# Designing a minibinder for a pentatricopeptide repeat protein

The target is a pentatricopeptide repeat-containing protein from rosids, or possibly one domain of it. The site is a mostly helical surface where hydrophobic side chains lie among charged ones.

Target sequence: MPEHATRIYKKMIQNGVEPSIHTFNMMMKSYFMARNYEMGRAVWEEMMKRGICPGDNSYTVLIRGLIGEGKSRGV

Starting binder, 88 residues: MEEEREREEAEEILVKILNGDSEGEKEIKERLKEYNPSQVISYFIEFIVAFREMLEKNDGDISEETVERVRQIIIKVLKSYFKNYLKL

The two are predicted to dock like this:
Amino acid sequence: MPEHATRIYKKMIQNGVEPSIHTFNMMMKSYFMARNYEMGRAVWEEMMKRGICPGDNSYTVLIRGLIGEGKSRGV
Amino acid sequence: MEEEREREEAEEILVKILNGDSEGEKEIKERLKEYNPSQVISYFIEFIVAFREMLEKNDGDISEETVERVRQIIIKVLKSYFKNYLKL
């Protein structure tokens, strides 16, 4: 899933379309859930480089994407 | 080498927070004073990963209330840091 979001993001940039905070949050969540921390961090930093301010959902995605919302509890 | 020490320190802070020790949150805030935004996000990625690993190894001994407490502390500190940095 994270490679699909990244491909869409790259196409948006190539076409001059500005990605939304929602786009970055979805990409970041996908990478963190796949345990690709380097790419998740890179997405977060790219969001900031573009001047897109983190919102409450951005912080929630960071934490929940990395923790997995209790999935590790075996429920 | 420096990442190893940060992980170890993150685990120490996590234990304090899990025990209800307010010192844990203070230690996070003190560390962030030295950090630029890239360092802050890298720190919290490692901090949260350390927390997840702790949850996995403890076989569910950590309550959802405790998980929520950790989550709220992280959100509180991150939100404060980036709002000031981004002038929100």

The binder starts out using helices 3 and 4. On helix 3, I41, I45 and I48 cover a patch that includes target W44, L62 and L66. On helix 4, F82 rests against target W44, M48 and Y59, while K79 forms a salt bridge with target D56.

All structures and outcomes here are computed, not measured. Each step edits the incumbent, meaning the best design so far, and every edit refers to the binder.

## The C-terminal end

Step 1 pairs Y85F with L88I. Here's my read: probably no real difference in predicted affinity. Binder Y85, late in helix 4, only grazes target M48, and L88 in the tail rests on target C53. Neither replacement keeps a steady contact, which suggests these contacts contribute little. The starting design stays.

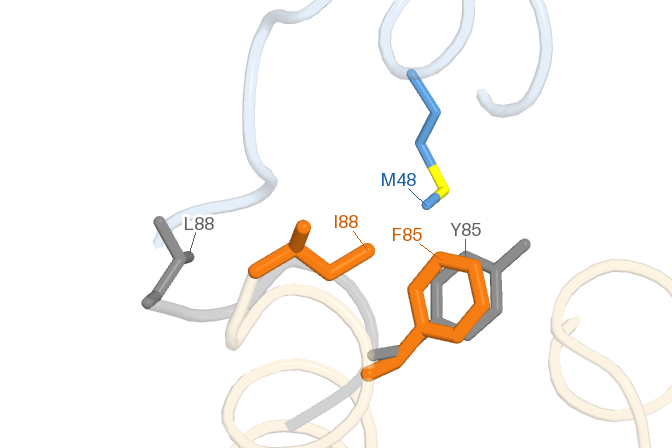
Y85F and L88I near target M48, with the old binder overlaid on the new pose, old side chains gray, new ones orange and target residues blue. In every panel, a dashed line is a polar contact in that particular model; the text follows the consensus of the predictions, so the two can differ.

## The middle of helix 3

Step 2 combines S38D, I41M and I45V. Note that this set is expected to weaken the complex greatly. Binder S38 hydrogen-bonds to target E45, I41 lies against target R41, W44 and L62, and I45 meets target F32, Y37, R41 and L66. The mutant cannot be placed reliably. Aspartate might repel target E45, but that edit isn't isolated. The set is dropped.

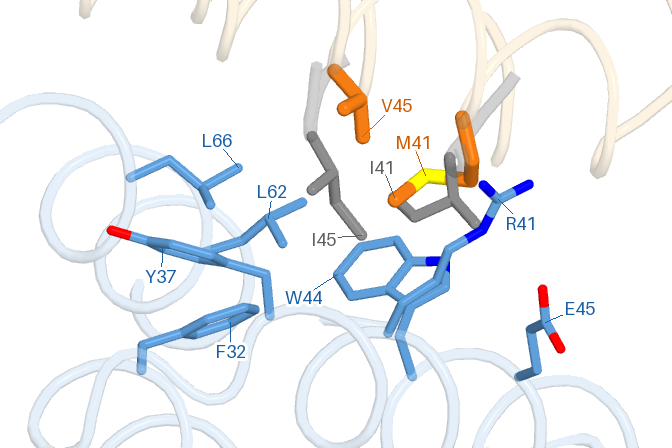
I41M and I45V with target F32, Y37, R41, W44, E45, L62 and L66.

Step 3 brings S42E, I45D and K79M. This mutant should bind far less avidly than the incumbent, by prediction, and is discarded. With no dependable pose, I can only infer causes: acids replace binder I45 on a largely hydrophobic patch and S42 beside target R41, while methionine cannot keep the salt bridge to target D56.

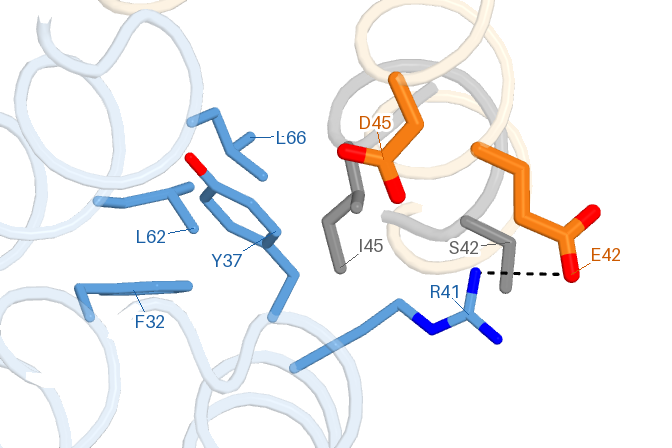
S42E and I45D with target F32, Y37, R41, L62 and L66.

Step 4 tries I45Y, G60Q and Y85I. My read is a large loss in predicted affinity, so none is kept. Binder G60, in a loop, has no steady target contact, and Y85 has only a marginal one. That makes crowding by tyrosine at 45 my suspect, though there is no trustworthy pose to check.

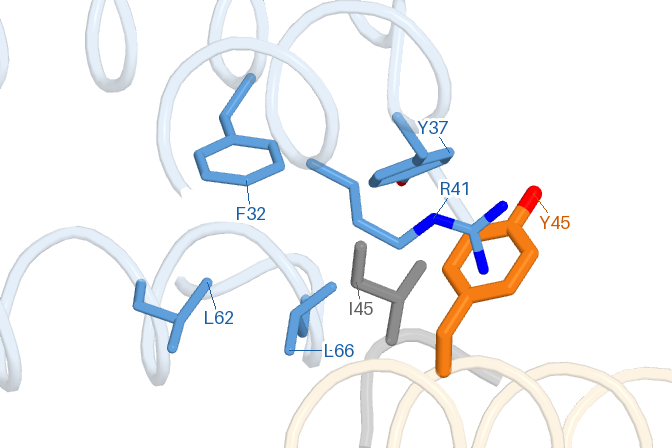
I45Y with target F32, Y37, R41, L62 and L66.

Step 5 is S42E alone. It is expected to weaken the complex severely, and is dropped. The serine only brushes target R41, so glutamate might seem to offer a salt bridge, yet no convincing pose emerges. The contacts don't explain this. It does mean that step 3 cannot be pinned on I45D.

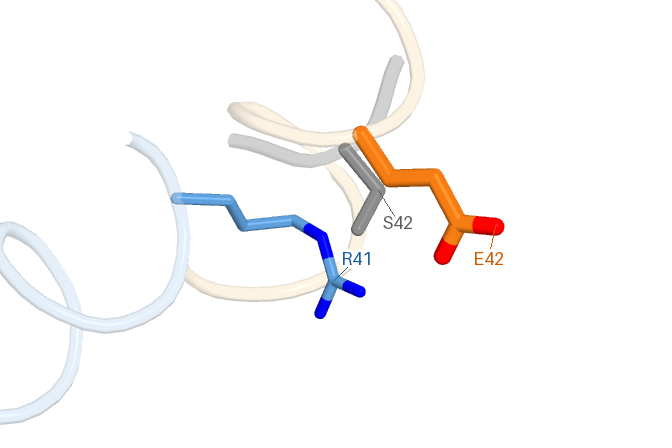
S42E beside target R41.

Step 6 is I45A. The mutant is predicted to bind more avidly than the incumbent. Alanine gives up the isoleucine's packing and only skims target R41, L66 and E69, and the pose shifts. Binder I41 now reaches target L66, and S42 hydrogen-bonds to target R41. Meanwhile binder I48 leaves target L62 and I63, and V49 leaves target Y37. Presumably the small side chain lets the helix settle more favorably. I45A carries forward.

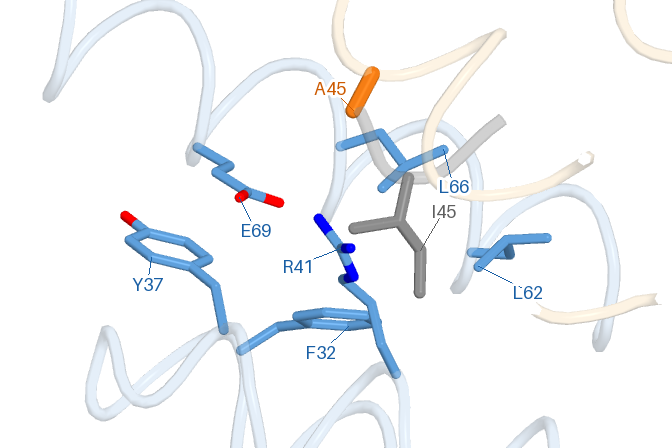
I45A with target F32, Y37, R41, L62, L66 and E69.

## The hydrophobic face of helices 3 and 4

Step 7 pairs I41L with R71S. I read this as a probable loss in modelled affinity. Leucine keeps target R41, W44 and L62 but misses L66. On helix 4, serine loses the arginine's light touch on target T60 and I63. Binder V49 picks up target R73, apparently without making up the difference. The pair is set aside, with the blame unresolved.

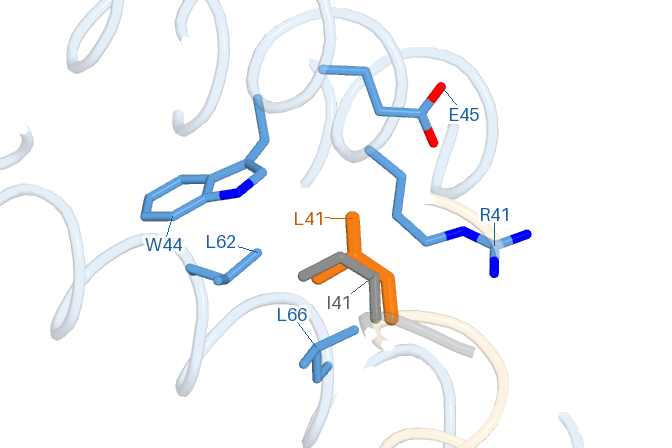
I41L with target R41, W44, E45, L62 and L66.

Step 8 is F82W. Expect a much weaker complex, going by the prediction. The incumbent's phenylalanine nestles against target W44 and M48, whereas the tryptophan version finds no reliable pose. The larger indole ring may simply not fit there. Binder F82 stays.

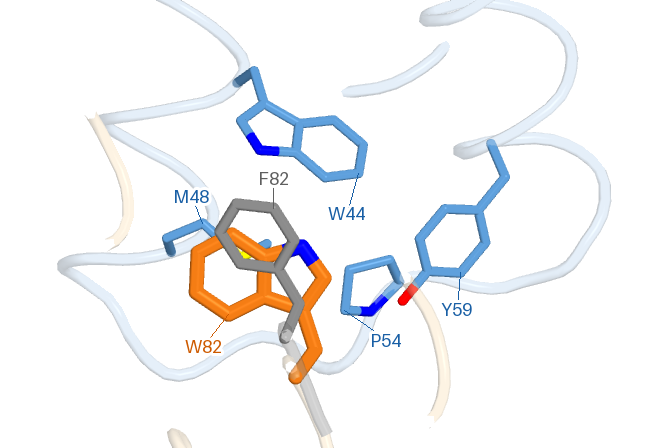
F82W with target W44, M48, P54 and Y59.

Step 9 combines R52M, I74V and F82Y. As modelled, this mutant should bind less avidly than the incumbent. Methionine keeps the arginine's contact with target K71 and adds G70. Tyrosine retains the ring packing and hydrogen-bonds to target W44. However, the shorter valine nearly loses target I63, and binder S42 loses its hydrogen bond to target R41. Those losses may outweigh the additions, and the set is dropped.

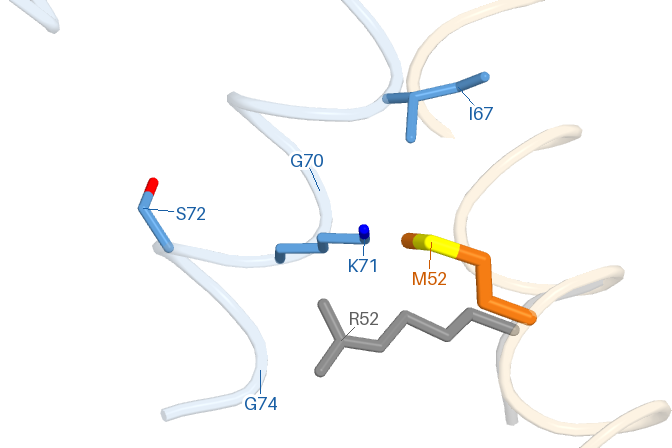
R52M with target I67, G70, K71, S72 and G74.

Step 10 makes I41F, F44Y and I48L, all on helix 3. Here's my read: a steep fall in predicted affinity. The original side chains converge on target L66, binder F44 only lightly, and I48 also meets target I67. Reshaping them together could spoil that fit, but the new pose is too uncertain to tell. The incumbent stands.

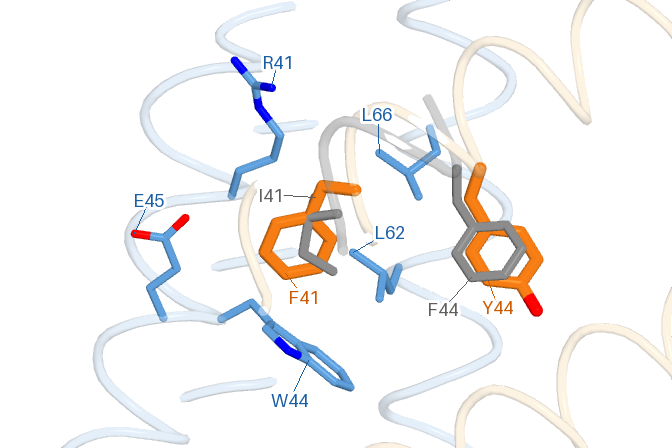
I41F and F44Y with target R41, W44, E45, L62 and L66.

Step 11 pairs I41A with K79P. Note that these are expected to weaken the complex drastically, and no credible pose results. Alanine removes most of a side chain that spans target R41, W44, L62 and L66. Proline forfeits the salt bridge to target D56 and may distort helix 4. Either could be responsible, and neither is kept.

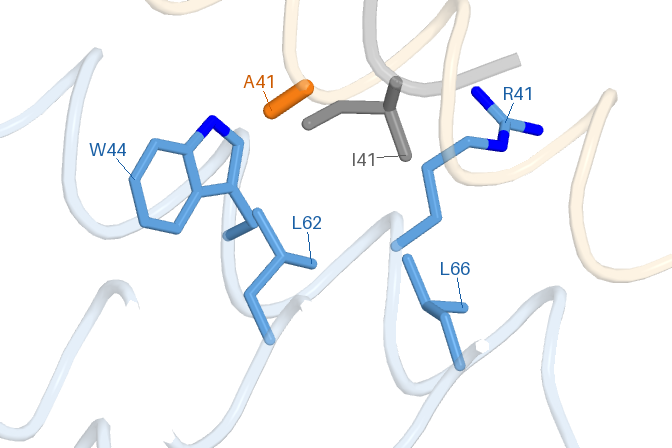
I41A with target R41, W44, L62 and L66.

Step 12 combines I41L, I48F and V49S. The prediction is that this mutant binds more avidly than the incumbent. Leucine holds all the contacts of binder I41 this time. Phenylalanine at 48 keeps target L66 and I67 and extends to I63. Where valine only grazed target G70 and R73, serine sits against G70 and hydrogen-bonds to its backbone, which glycine leaves accessible.

Binder A45 also settles onto target E69, although S38 and S42 lose their hydrogen bonds to the target. Broader packing and the backbone bond plausibly explain the gain, and all three edits carry forward. I41L was also part of step 7, a reminder not to judge an edit by its companions.

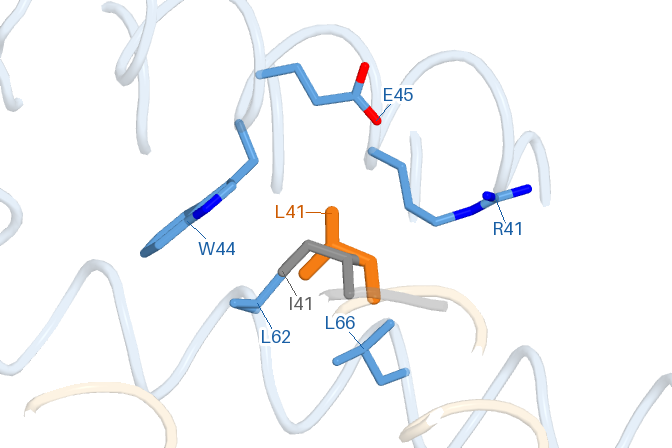
I41L amid target R41, W44, E45, L62 and L66.

Step 13 is F82I. My read is a large drop in computed affinity. Isoleucine keeps target W44 and Y59 but trades M48 for P54. Binder L86 also loses target M48, while binder P37 moves against target W44 and M48. Taken with step 8, this suggests the spot suits a flat ring of about phenylalanine's size. The edit is dropped.

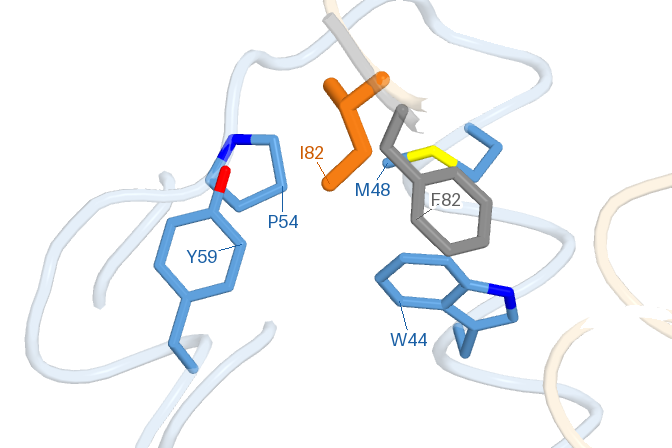
F82I with target W44, M48, P54 and Y59.

## The flanking contacts and charged rim

Step 14 pairs R52F with I75L. Together they are expected to strengthen the complex. Phenylalanine keeps the contact with target K71 and adds I67, putting a nonpolar ring where a positive charge lay beside a lysine. Binder position 75 switches from target I63 to Y59. Binder R71 now packs against target I63, and binder L78 gains target L62. Wider hydrophobic coverage is the likely reason, and both edits join the incumbent.

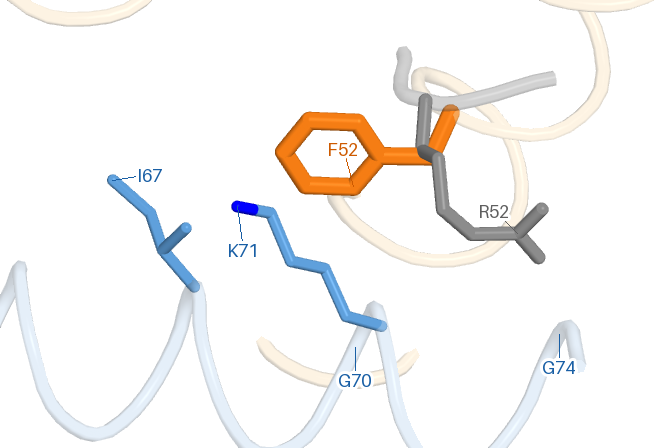
R52F with target I67, G70, K71 and G74.

Step 15 makes L41I, R71Y and L86N. This mutant is predicted to bind far less avidly than the incumbent. Isoleucine loses target W44 and L66, and tyrosine keeps target I63 but loses I67. Binder L86 covers target M48, G51 and P54, a patch the polar asparagine hardly reaches. Binder L78, Y85 and L88 shed contacts too. The cost looks spread across the interface, and the set is discarded.

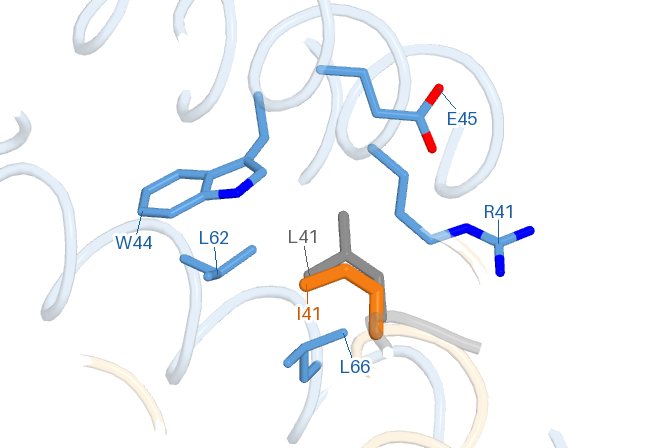
L41I with target R41, W44, E45, L62 and L66.

Step 16 is K79D. I'd call it a probable loss in predicted affinity. Aspartate still lies against target Y59, but the salt bridge to target D56 is gone, and binder R71 and I74 come away from target I63. As a lone edit, it is reasonable evidence that the charge pairing helps seat helix 4. Binder K79 stays.

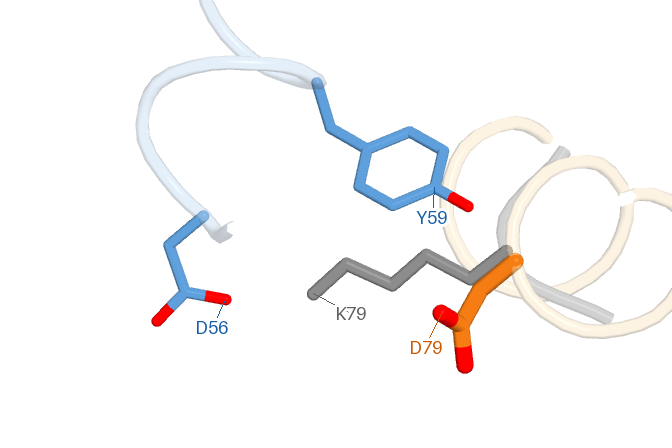
K79D with target D56 and Y59.

Step 17 combines E3R, S42K and A50V. Note that this set is expected to strengthen the complex. On helix 1, arginine replaces a glutamate with no steady contact and comes near target R73. Binder S42 only grazed that same arginine, while lysine lies against target R41. Position 50 makes no steady contact either way.

Both new positive charges sit near like charges, so the contacts explain this poorly. The lysine's packing and a restored hydrogen bond from binder S38 to target E45 may compensate. All three edits are kept.

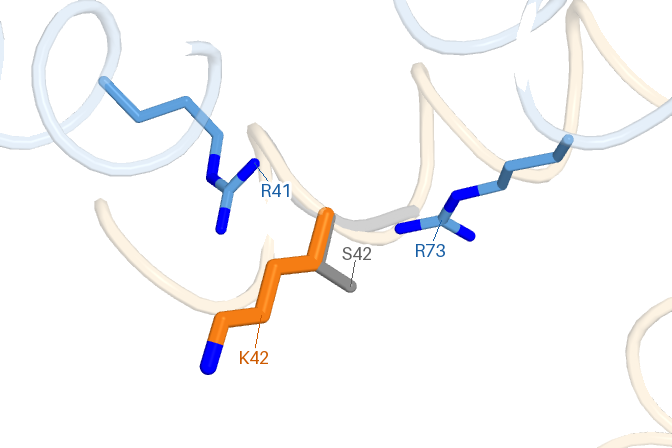
S42K with target R41 and R73.

## The whole interface

The best design comes from step 17 and carries E3R, I41L, S42K, I45A, I48F, V49S, A50V, R52F and I75L. It is predicted to bind far better than the start, with a confidently modelled interface.

Final sequence: MEREREREEAEEILVKILNGDSEGEKEIKERLKEYNPSQVLKYFAEFFSVFFEMLEKNDGDISEETVERVRQIILKVLKSYFKNYLKL

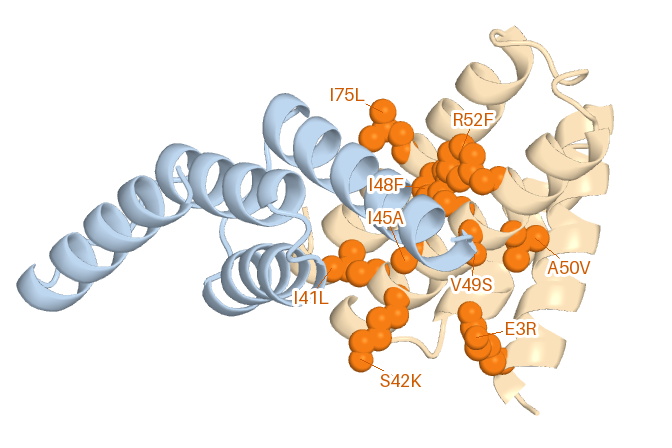
The final complex, with the target pale blue, the binder pale orange and side chains that differ from the start as orange spheres.

On binder helix 3, the predictions favor a medium aliphatic side chain at 41, against target R41, W44, L62 and L66, and a small one at 45, where alanine is the only gain traced to a single edit. Phenylalanines at 48 and 52 cover the area around target I67, and serine at 49 fits against target G70, though each arrived with other edits.

On binder helix 4, they favor aliphatic side chains at 74, 75 and 78 over target Y59, L62 and I63, lysine at 79 opposite target D56, and phenylalanine at 82 against target W44 and M48. Leucine at 86 probably helps extend that packing.

The clearest things to avoid in the binder are glutamate at 42, aspartate at 79, and tryptophan or isoleucine at 82. On weaker evidence from combined edits, the predictions also disfavor alanine or phenylalanine at 41, a bulky ring at 45 and asparagine at 86.